Antibody Fv design against an N4 Gp49/Sf6 gene 66 family phage protein

The binder covers a mixed surface on its target: a stretch of β-strand bearing aromatic and aliphatic side chains, the loops beside it, and parts of neighbouring helices, with acidic residues scattered among them. The target is a phage protein of the N4 Gp49/phage Sf6 gene 66 family from Alphaproteobacteria, and the sequence used may be a single domain of it.

Target sequence: MDSLKLGDAAAAAVSKTDNRVTLDSMIAKVEATEYLWPDVMPHMTICVIRLKNGFSLVGKSAPADPENFDLDLGQKFAFEDAVRQMWPLEGYALRERMAGEA

Starting antibody Fv: VH: EVQLVESGGGLVQPGRSLRLSCTASGFTFSMYGFSWVRQAPGKGLEWVAEIKEKSKDYHTEYAESVKGRFTISRDDSKSIVYLQMNSLRTEDTALYYCTRDIQGLYVRSGQYYSFMTVWGKGTTVTVSS VL: DIQMTQSPSSVSASVGDRVTITCRASQSISYGLNWYQQKPGKAPKLLIYAATRLHSGVPSRFSGSGSGTDFTLTISSLQPEDFASYFCQQSYSSTFTFGGGTKVEME

Predicted complex (target, then binder):
């Protein structure tokens, strides 16, 4: 979440209008999360998110050395990986809405 | 740094109420579930209650020994977990820990598991006349 | 609720000894068992999760085994810092329960 927070803060600092996709707005659209560890890669954390509109995304995290696996960091990074994928999709959707209002 | 800090413990008489707080820092609070675990003097650990995150509708569970008397809640805007303890009894005397929980599915086993990976230092509740 | 029976309640041991602690569940809990270490005056720490998996930062002398109803925590060669209490905990059901604990003390 830290890298996403930094990116969001940087965008807020230069914004002239309220027409932007914020990190808070993306997280607010997450309806459900699920975490799983595959048997073939038990040090890989997979995060599935379902959005309120029914769309889904998958994030993942695994250390290069399995001995560096951590439960908490795995969950955090996999979720961040899933949420990061929302940004270009939400940006496209915002642009479509703005174009329709023009 | 990830931290959980409990507060609100103290000496109370049986039948009275007390509210514990657990203040979290160093992580995105809204993405995690939390539990309260207690330990009576010289005794073992007893799980008390759990509250899940918003994506799980803030679902709560309680140990049978406290159901109906204790209420777990959370305020995501303040990053605080609460335990409201009503109708306190002498057997509720304990050191109360707050935990941040990890939960997930092991695919081939088909089971959800929960792990208490981050613990606070605890706050002491003493219930006596 | 799922009851967890932990034995022994205490163990007297010396540095270098192999220590075995057992935990039995009142019904099958698959691999849904965790082990915690607690030193006097400190909060518990997770050692083993999902019955057999070593938590990050835990020395390899700790191992867990078992599934279903019978579980074992083993310390292969006891070190001075391992004198502590150990608790199993089922995470299979929505109401978690701990075993009664095992105190490992210096002989």
């Amino acid at each position: 979440m830290d890298s996403l927070k930094l990116g969001d803060a940087a965008a807020a600092a230069v914004s002239k209008t309220d027409n932007r996709v914020t990190l808070d707005s993306m997280i607010a659209k997450v309806e459900a999360t699920e975490y799983l560890w595959p048997d073939v890669m038990p040090h890989m954390t997979i995060c599935v998110i379902r959005l309120k509109n029914g769309f889904s995304l998958v994030g993942k995290s695994a250390p290069a050395d399995p001995e560096n696996f951590d439960l908490d960091l795995g969950q955090k990074f996999a979720f961040e990986d899933a949420v990061r994928q929302m940004w270009p999709l939400e940006g496209y959707a915002l642009r479509e809405r703005m174009a329709g209002e023009a | 740094e990830v931290q959980l800090v409990e507060s609100g413990g103290g000496l109370v008489q049986p039948g009275r109420s007390l509210r514990l707080s657990c203040t979290a820092s160093g992580f995105t609070f809204s993405m995690y579930g939390f539990s309260w675990v207690r330990q009576a003097p010289g005794k073992g650990l007893e799980w008390v209650a759990e509250i899940k995150e918003k994506s799980k509708d803030y679902h709560t569970e309680y140990a049978e020994s406290v159901k109906g008397r204790f209420t777990i809640s959370r305020d995501d805007s303040k990053s605080i977990v609460y335990l409201q303890m009503n109708s306190l009894r002498t057997e509720d005397t304990a050191l109360y820990y707050c935990t941040r929980d990890i939960q997930g599915l092991y695919v081939r086993s088909g089971q959800y598991y929960s792990f208490m990976t981050v613990w606070g230092k605890g706050t002491t509740v003493t219930v006596s006349s | 609720d799922i009851q967890m029976t932990q034995s022994p309640s205490s163990v007297s041991a010396s540095v270098g000894d192999r220590v075995t602690i057992t935990c039995r569940a009142s019904q099958s809990i698959s691999y849904g068992l965790n082990w915690y270490q607690q030193k006097p005056g400190k909060a518990p720490k997770l050692l083993i999760y999902a019955a057999t998996r070593l938590h990050s930062g835990v020395p390899s002398r700790f191992s867990g085994s078992g599934s279903g109803t019978d579980f074992t925590l083993t310390i292969s060669s006891l070190q001075p810092e391992d004198f502590a209490s150990y608790f199993c905990q089922q995470s299979y059901s929505s109401t978690f329960t701990f075993g009664g604990g095992t105190k490992v003390e210096m002989e």

All complexes here are computed models, and every binding outcome is a prediction drawn from them, not a measurement. Residues are numbered sequentially along each chain, not by an antibody scheme. Each variant is built on and compared with the current lead, the best design up to that point, which at first is the starting Fv.

1. Heavy-chain Y32H/Y106F/Y112W and light-chain S56D alter three CDR tyrosines and add an acid to CDR-L2. The starting Fv cannot be placed reliably on the target, so the old residues have no known partners. Predicted engagement of the target wanes with this variant, and it is dropped. Its placement is also uncertain, so contacts cannot explain the decline.

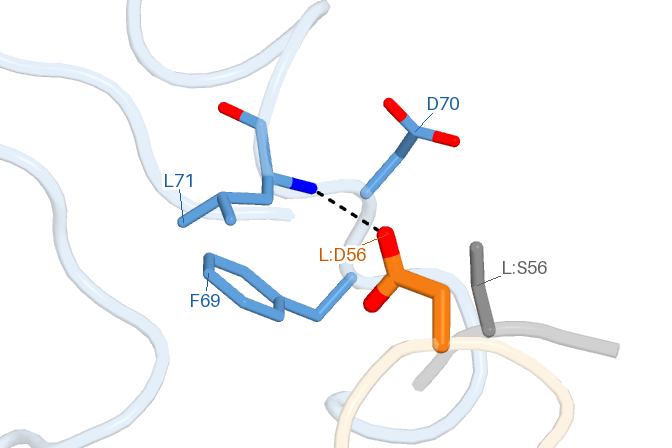
Light-chain S56D with target F69, D70 and L71, showing the old side chain in gray, the new one in orange and target residues in blue. These views use one predicted model apiece and draw its polar contacts as dashes; the text counts only contacts that most of the models share.

2. Heavy-chain V118A trims a CDR-H3 valine with no assignable contacts. With V118A in place, the binder is predicted to roughly match the current lead, so valine stays. Removing two methyl groups does nothing to settle where the Fv sits.

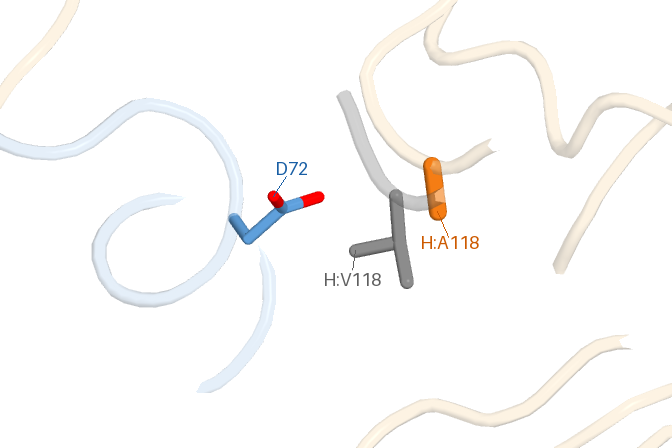
Heavy-chain V118A with target D72.

3. Heavy-chain R100K/R108Y/Y112L in CDR-H3 comes with light-chain Y49F in the framework, again at positions without known partners. The variant shows reduced binding in the prediction and is set aside. No dependable binding mode emerges, and the loss cannot be assigned to any one mutation.

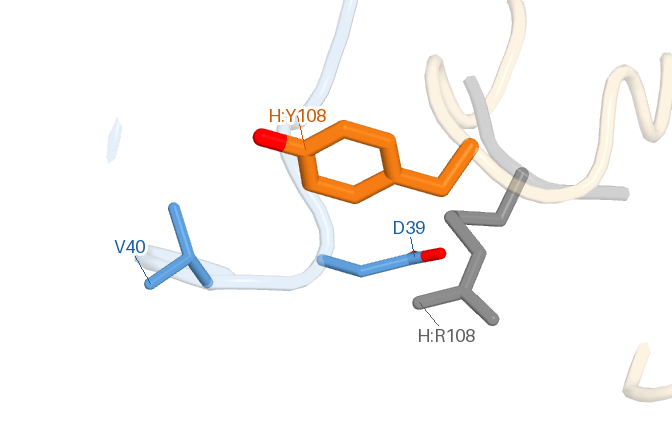
Heavy-chain R108Y with target D39 and V40.

4. Heavy-chain M31L exchanges a flexible CDR-H1 methionine, its contacts undefined, for branched leucine. According to the prediction, this variant binds about as well as the current lead, and it is not kept. The complex remains unresolved, so the result says little about the surroundings of this side chain.

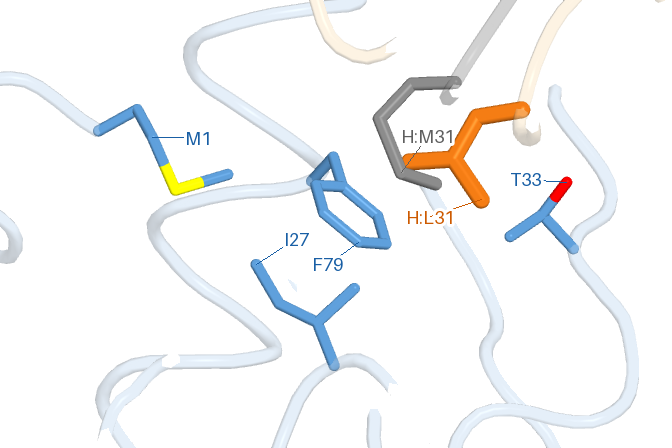
Heavy-chain M31L with target M1, I27, T33 and F79.

5. Heavy-chain Y32R puts a long cationic side chain in place of a CDR-H1 tyrosine with no established partner. Modelled engagement of the target intensifies, and the variant becomes the current lead. The Fv now takes a defined position, with heavy-chain R32 hydrogen bonding to target Q75. Arginine's reach and hydrogen-bond donors probably help anchor the loop against that helix.

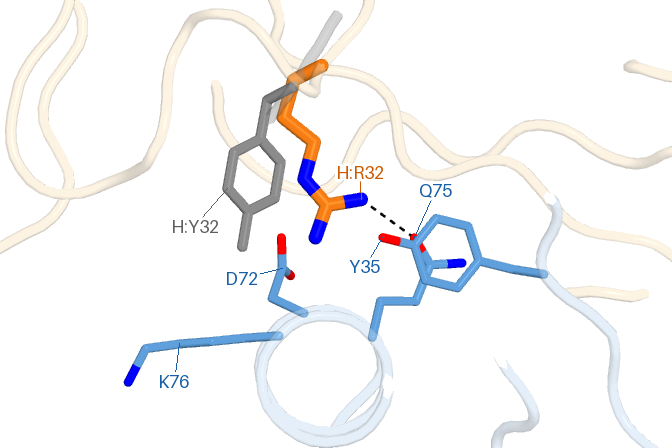
Heavy-chain Y32R with target Y35, D72, Q75 and K76.

6. Light-chain S56P replaces a serine that rests against target D70 and hydrogen bonds to it. With S56P in place, the binder is predicted to fall far short of the current lead, and serine is retained. The model no longer finds a reliable placement. Proline has neither a hydroxyl nor a backbone NH to offer a carboxylate, and it restricts the backbone, either of which could account for the loss.

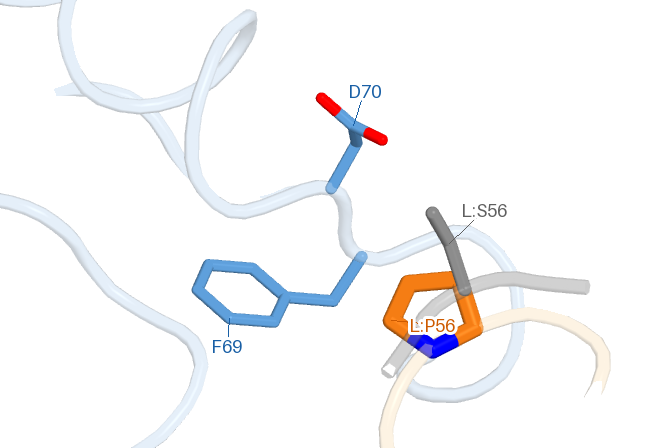
Light-chain S56P with target F69 and D70.

7. Heavy-chain T28V/G104Y/L105F/Y112H spans CDR-H1 and CDR-H3. Heavy-chain T28 grazes target M1, G104 grazes target Y35, W37 and Q75, and Y112 contacts and hydrogen bonds to target E34. Heavy-chain L105 lies against target L36 and pairs backbone to backbone with target Y35 and W37. The variant shows sharply reduced predicted binding and is dropped. Its binding mode is undefined. Adjacent new aromatic rings might crowd the paired backbones, but no mutation is tested separately.

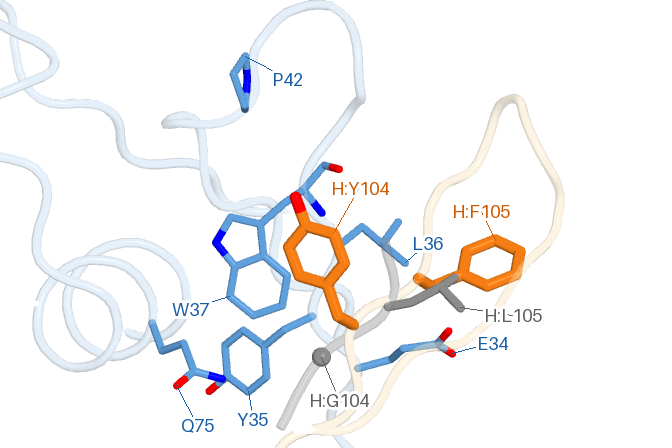
Heavy-chain G104Y/L105F with target E34, Y35, L36, W37, P42 and Q75.

8. Heavy-chain M31L returns, now next to R32, in a complex where the methionine leans on target F79. According to the prediction, this variant binds better than the current lead, which it replaces. Leucine keeps F79 and adds target V30, A32 and T33. Heavy-chain T28 gains target I27 and light-chain H55 gains target L71, while heavy-chain V107 leaves target L36 and heavy-chain R108 loses a backbone hydrogen bond to target D39. Leucine seems to fit the patch between strand and helix more fully. Since the same mutation is neutral in variant 4, the benefit probably depends on R32 first positioning the loop.

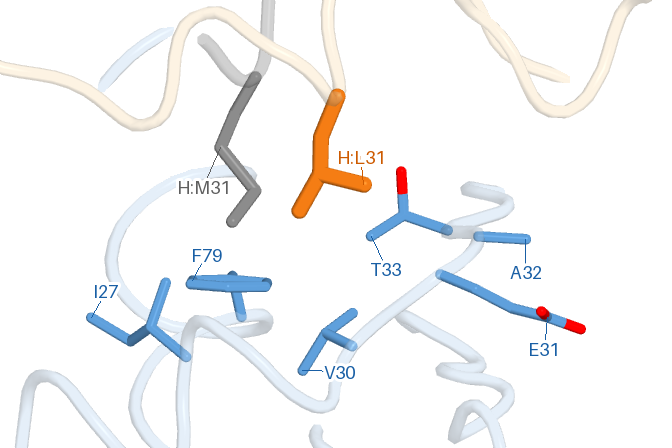
Heavy-chain M31L with target I27, V30, E31, A32, T33 and F79.

9. Heavy-chain L105Y enlarges the residue that touches target L36 and pairs with the backbone of target Y35 and W37. Predicted engagement persists essentially unchanged, so leucine stays. Tyrosine preserves those interactions, although heavy-chain T28 slips off target I27. This position appears to work largely through its main chain, leaving some freedom in the side chain.

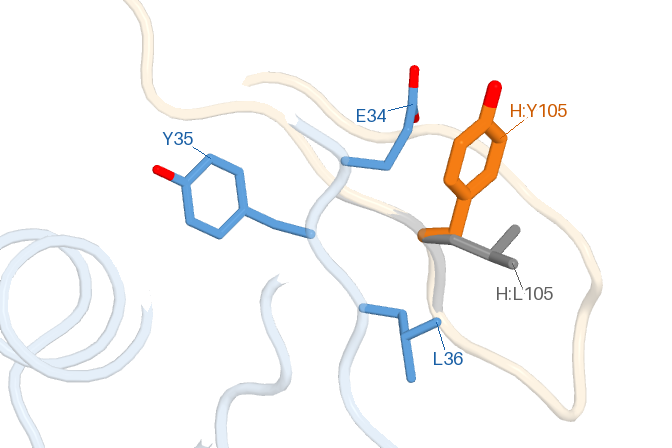
Heavy-chain L105Y with target E34, Y35 and L36.

10. Heavy-chain S30R/G104M/Y106R/S109T replaces two serines without steady contacts, a glycine that brushes target Y35 and W37, and a tyrosine lying against target W37. With these mutations in place, the binder is predicted to outbind the current lead, and all four are carried forward. Heavy-chain R30 hydrogen bonds to the backbone of target I27 and V30, M104 nestles among target Y35, W37, T45 and Q75, and R106 forms a salt bridge with target D39. Heavy-chain T109 has no lasting partner. Heavy-chain Y113 and light-chain Y49 and A50 also close around target W37, while heavy-chain T28 loses target I27. The gain plausibly combines fuller burial of the tryptophan with new polar anchors, though the individual shares are unknown.

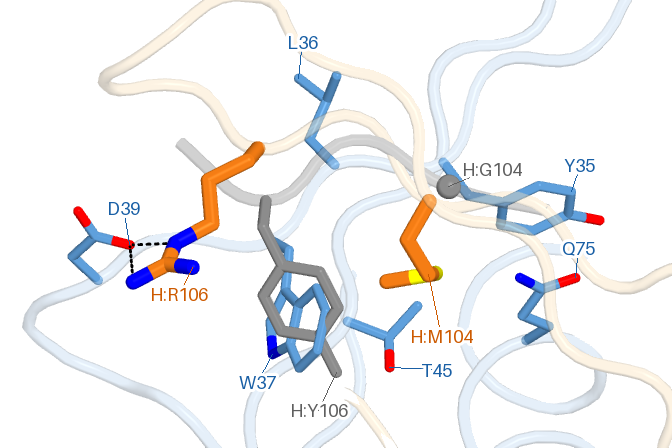
Heavy-chain G104M/Y106R with target Y35, L36, W37, D39, T45 and Q75.

11. Heavy-chain S55L/L105Y/T117Q is combined with light-chain R53K. Heavy-chain S55 touches target A32, L105 pairs with the target strand, and T117 hydrogen bonds to target D72. Light-chain R53 contacts target P42 and hydrogen bonds to its backbone. The variant shows greatly reduced computed binding and is discarded. No trustworthy placement remains. Because L105Y alone is tolerated in variant 9, the other mutations are likelier causes, perhaps through crowding or altered hydrogen-bond geometry.

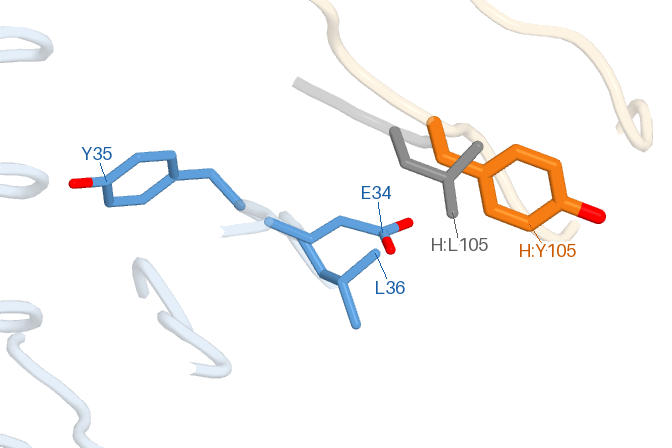
Heavy-chain L105Y with target E34, Y35 and L36.

12. Heavy-chain T28I/L105V/Y113F is combined with light-chain H55N. Heavy-chain T28 only skims target I27, L105 holds the strand beside target L36, and Y113 rests on target W37. Light-chain H55 skims target D70 and L71. Predicted engagement intensifies, making this variant the current lead. Heavy-chain I28 sits against target I27 and F79, V105 keeps the strand contacts and adds target E34, and F113 stays on target W37. Light-chain N55 only grazes target L71. Heavy-chain I102 trades target D72 for L71, and heavy-chain Y112 loses its close packing with target E34. Better nonpolar coverage by I28 is a reasonable explanation, but it is not isolated from the other mutations.

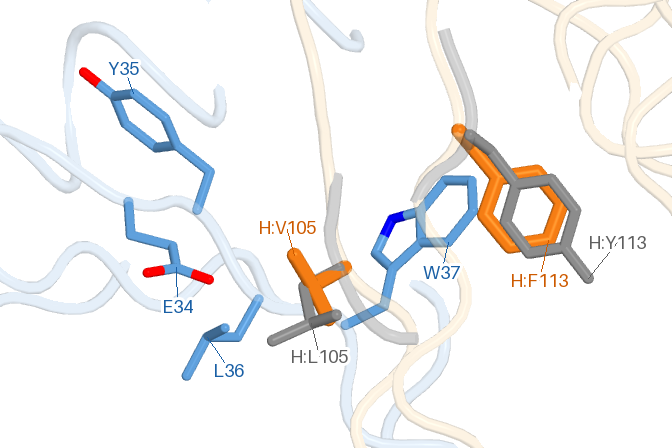
Heavy-chain L105V/Y113F with target E34, Y35, L36 and W37.

13. Heavy-chain L31H/Q103F/M104S comes with light-chain Y49I. Heavy-chain L31 contacts target V30 and F79, the Q103 backbone hydrogen bonds to target Q75, and M104 covers target W37. Light-chain Y49 touches target W37 and L71. According to the prediction, this variant binds far worse than the current lead, and it is dropped. The Fv loses its defined position. Putting polar residues at two nonpolar contacts while removing a ring beside target W37 probably undermines the hydrophobic centre of the interface.

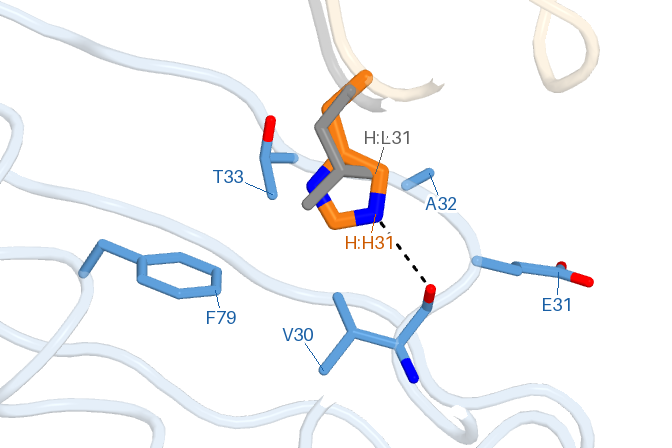
Heavy-chain L31H with target V30, E31, A32, T33 and F79.

14. Heavy-chain L31I moves the branch point of the side chain that contacts target V30 and F79. With L31I in place, the binder is expected to underperform the current lead, so leucine stays. Isoleucine keeps F79 but touches target T33 instead of V30, and heavy-chain V107 loses target L36. The two isomers are similarly hydrophobic, which suggests that shape matters here.

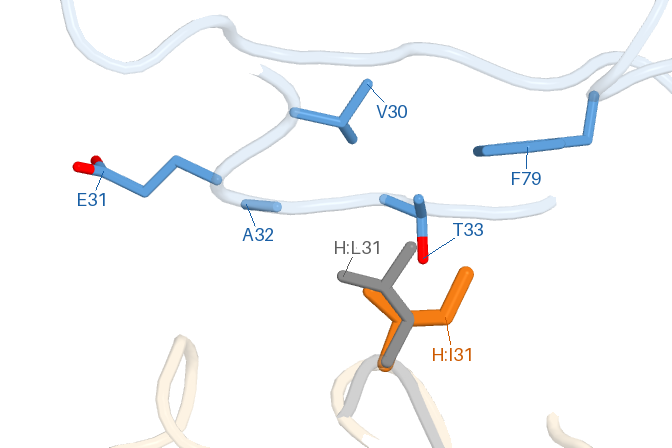
Heavy-chain L31I with target V30, E31, A32, T33 and F79.

15. Heavy-chain L31K places a charge at the same contact with target V30 and F79. The variant shows much reduced binding in the model and is not kept. Lysine still lies along V30 and hydrogen bonds to the backbone of target V30 and E31, but it leaves F79. Heavy-chain R108 also loses its packing against target D39. The new hydrogen bonds apparently cannot repay the lost nonpolar contact and the cost of partly desolvating a charge.

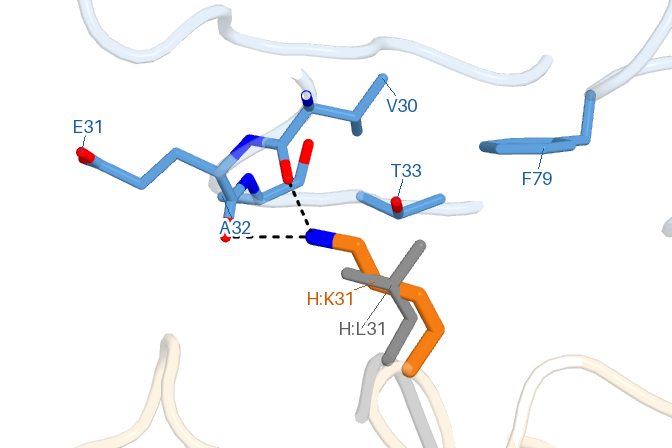
Heavy-chain L31K with target V30, E31, A32, T33 and F79.

16. Heavy-chain R30S/R32Y/V105Y/R106N replaces three arginines and the strand-pairing valine. Heavy-chain R30 bonds to the backbone of target I27 and V30, R32 touches target Y35 and bonds to target Q75, and R106 forms a salt bridge with target D39. Predicted engagement wanes steeply, and the current lead stands. Heavy-chain S30 and Y32 make no stable contact, and N106 offers target D39 only a neutral hydrogen bond. Heavy-chain Y105 keeps target Y35 and L36, but both it and heavy-chain V107 lose backbone pairing with target W37. V107 also leaves target L36, and heavy-chain Q103 releases target Q75. Given the earlier tolerance of tyrosine at 105, the missing arginines are the likelier cause.

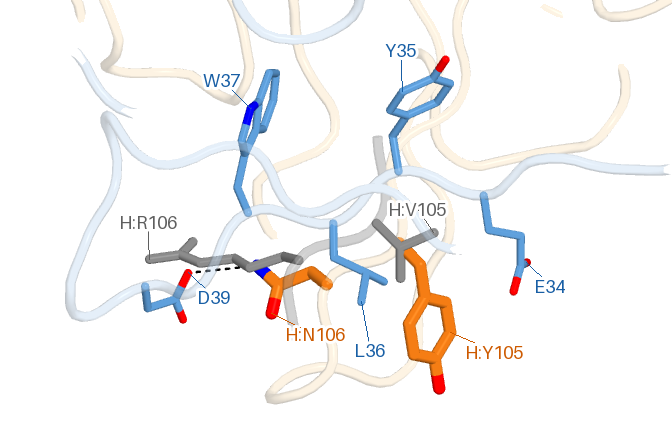
Heavy-chain V105Y/R106N with target E34, Y35, L36, W37 and D39.

17. Heavy-chain R32A/I102P/R106G is combined with light-chain A50G. Heavy-chain R32 engages target Y35 and Q75, I102 lies against target L71 and Q75, and R106 pairs with target D39. Light-chain A50 touches target W37. With these mutations in place, the modelled binder falls far behind the current lead and is discarded. Heavy-chain A32 and light-chain G50 have no persistent partners, heavy-chain P102 merely brushes target D72 and Q75, and G106 brushes target W37. Heavy-chain Q103 loses its bond to target Q75, and V107 its packing against target W37. Lost side-chain contacts and a disturbed CDR-H3 backbone may both contribute.

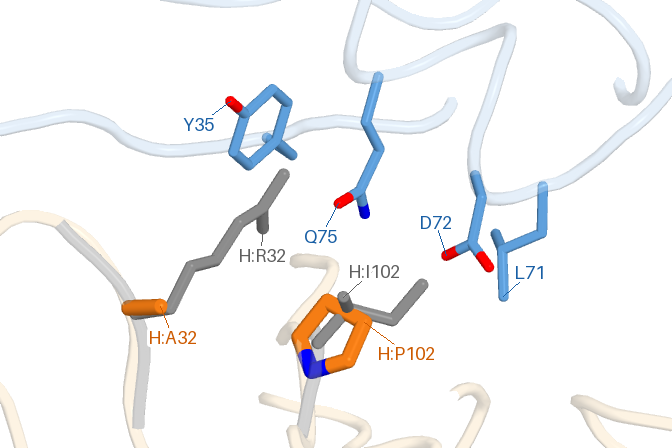
Heavy-chain R32A/I102P with target Y35, L71, D72 and Q75.

18. Heavy-chain Y112F removes the hydroxyl from a tyrosine that hydrogen bonds to target E34. According to the prediction, this variant binds much like the current lead, and tyrosine is retained. Phenylalanine makes no consistent contact, and heavy-chain V105 also loses target E34. These contacts seem to add little, perhaps because water serves the glutamate about as well.

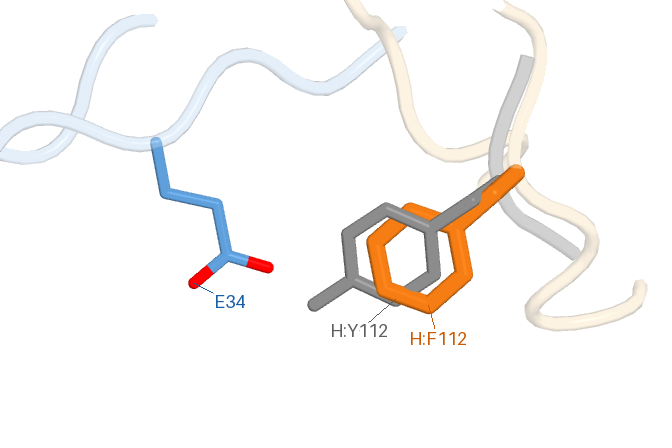
Heavy-chain Y112F with target E34.

The best design overall is variant 12, which carries heavy-chain T28I/S30R/M31L/Y32R/G104M/L105V/Y106R/S109T/Y113F and light-chain H55N. It is predicted to bind far better than the starting Fv, and its interface is modelled with confidence.

Final sequence: VH: EVQLVESGGGLVQPGRSLRLSCTASGFIFRLRGFSWVRQAPGKGLEWVAEIKEKSKDYHTEYAESVKGRFTISRDDSKSIVYLQMNSLRTEDTALYYCTRDIQMVRVRTGQYFSFMTVWGKGTTVTVSS VL: DIQMTQSPSSVSASVGDRVTITCRASQSISYGLNWYQQKPGKAPKLLIYAATRLNSGVPSRFSGSGSGTDFTLTISSLQPEDFASYFCQQSYSSTFTFGGGTKVEME

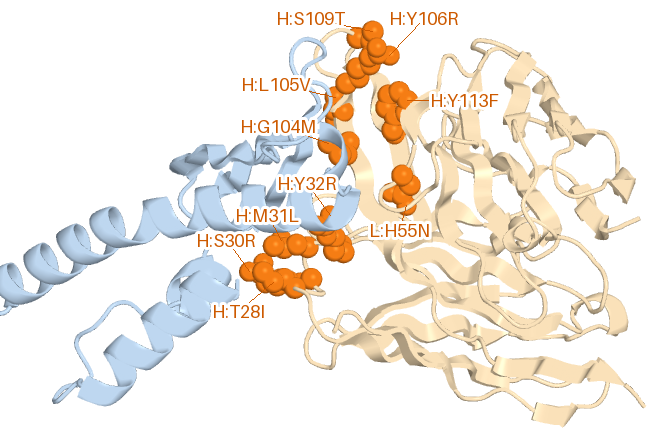
The whole final complex, with the target in pale blue, the binder in pale orange and side chains that differ from the start as orange spheres.

Against this target, the predictions favor a CDR-H3 that pairs with the strand at target Y35 and W37 through the backbone of heavy-chain 105 and 107. Leucine, valine and tyrosine can each sustain that pairing at 105. Around it, they favor nonpolar and aromatic side chains covering target W37 and L71, supplied by heavy-chain I102, M104, V107, F113 and F115 and light-chain Y49 and A50. A second nonpolar patch, target I27, V30 and F79, takes heavy-chain I28 and L31.

At the polar sites, the favored design has arginine at heavy-chain 32 for target Q75, at 30 for the target backbone, at 100 for target D72, and at 106 and 108 for target D39. Small hydroxyl residues, light-chain S56 and heavy-chain T117, meet target D70 and D72 respectively. Single mutations support heavy-chain R32 and L31 and light-chain S56 most directly, and they suggest that the heavy-chain Y112 hydroxyl is dispensable. The other preferences rest on modelled contacts and grouped mutations. The predictions disfavor lysine or isoleucine at heavy-chain 31, proline at light-chain 56, and combinations that strip away the arginines or shrink the side chains surrounding target W37.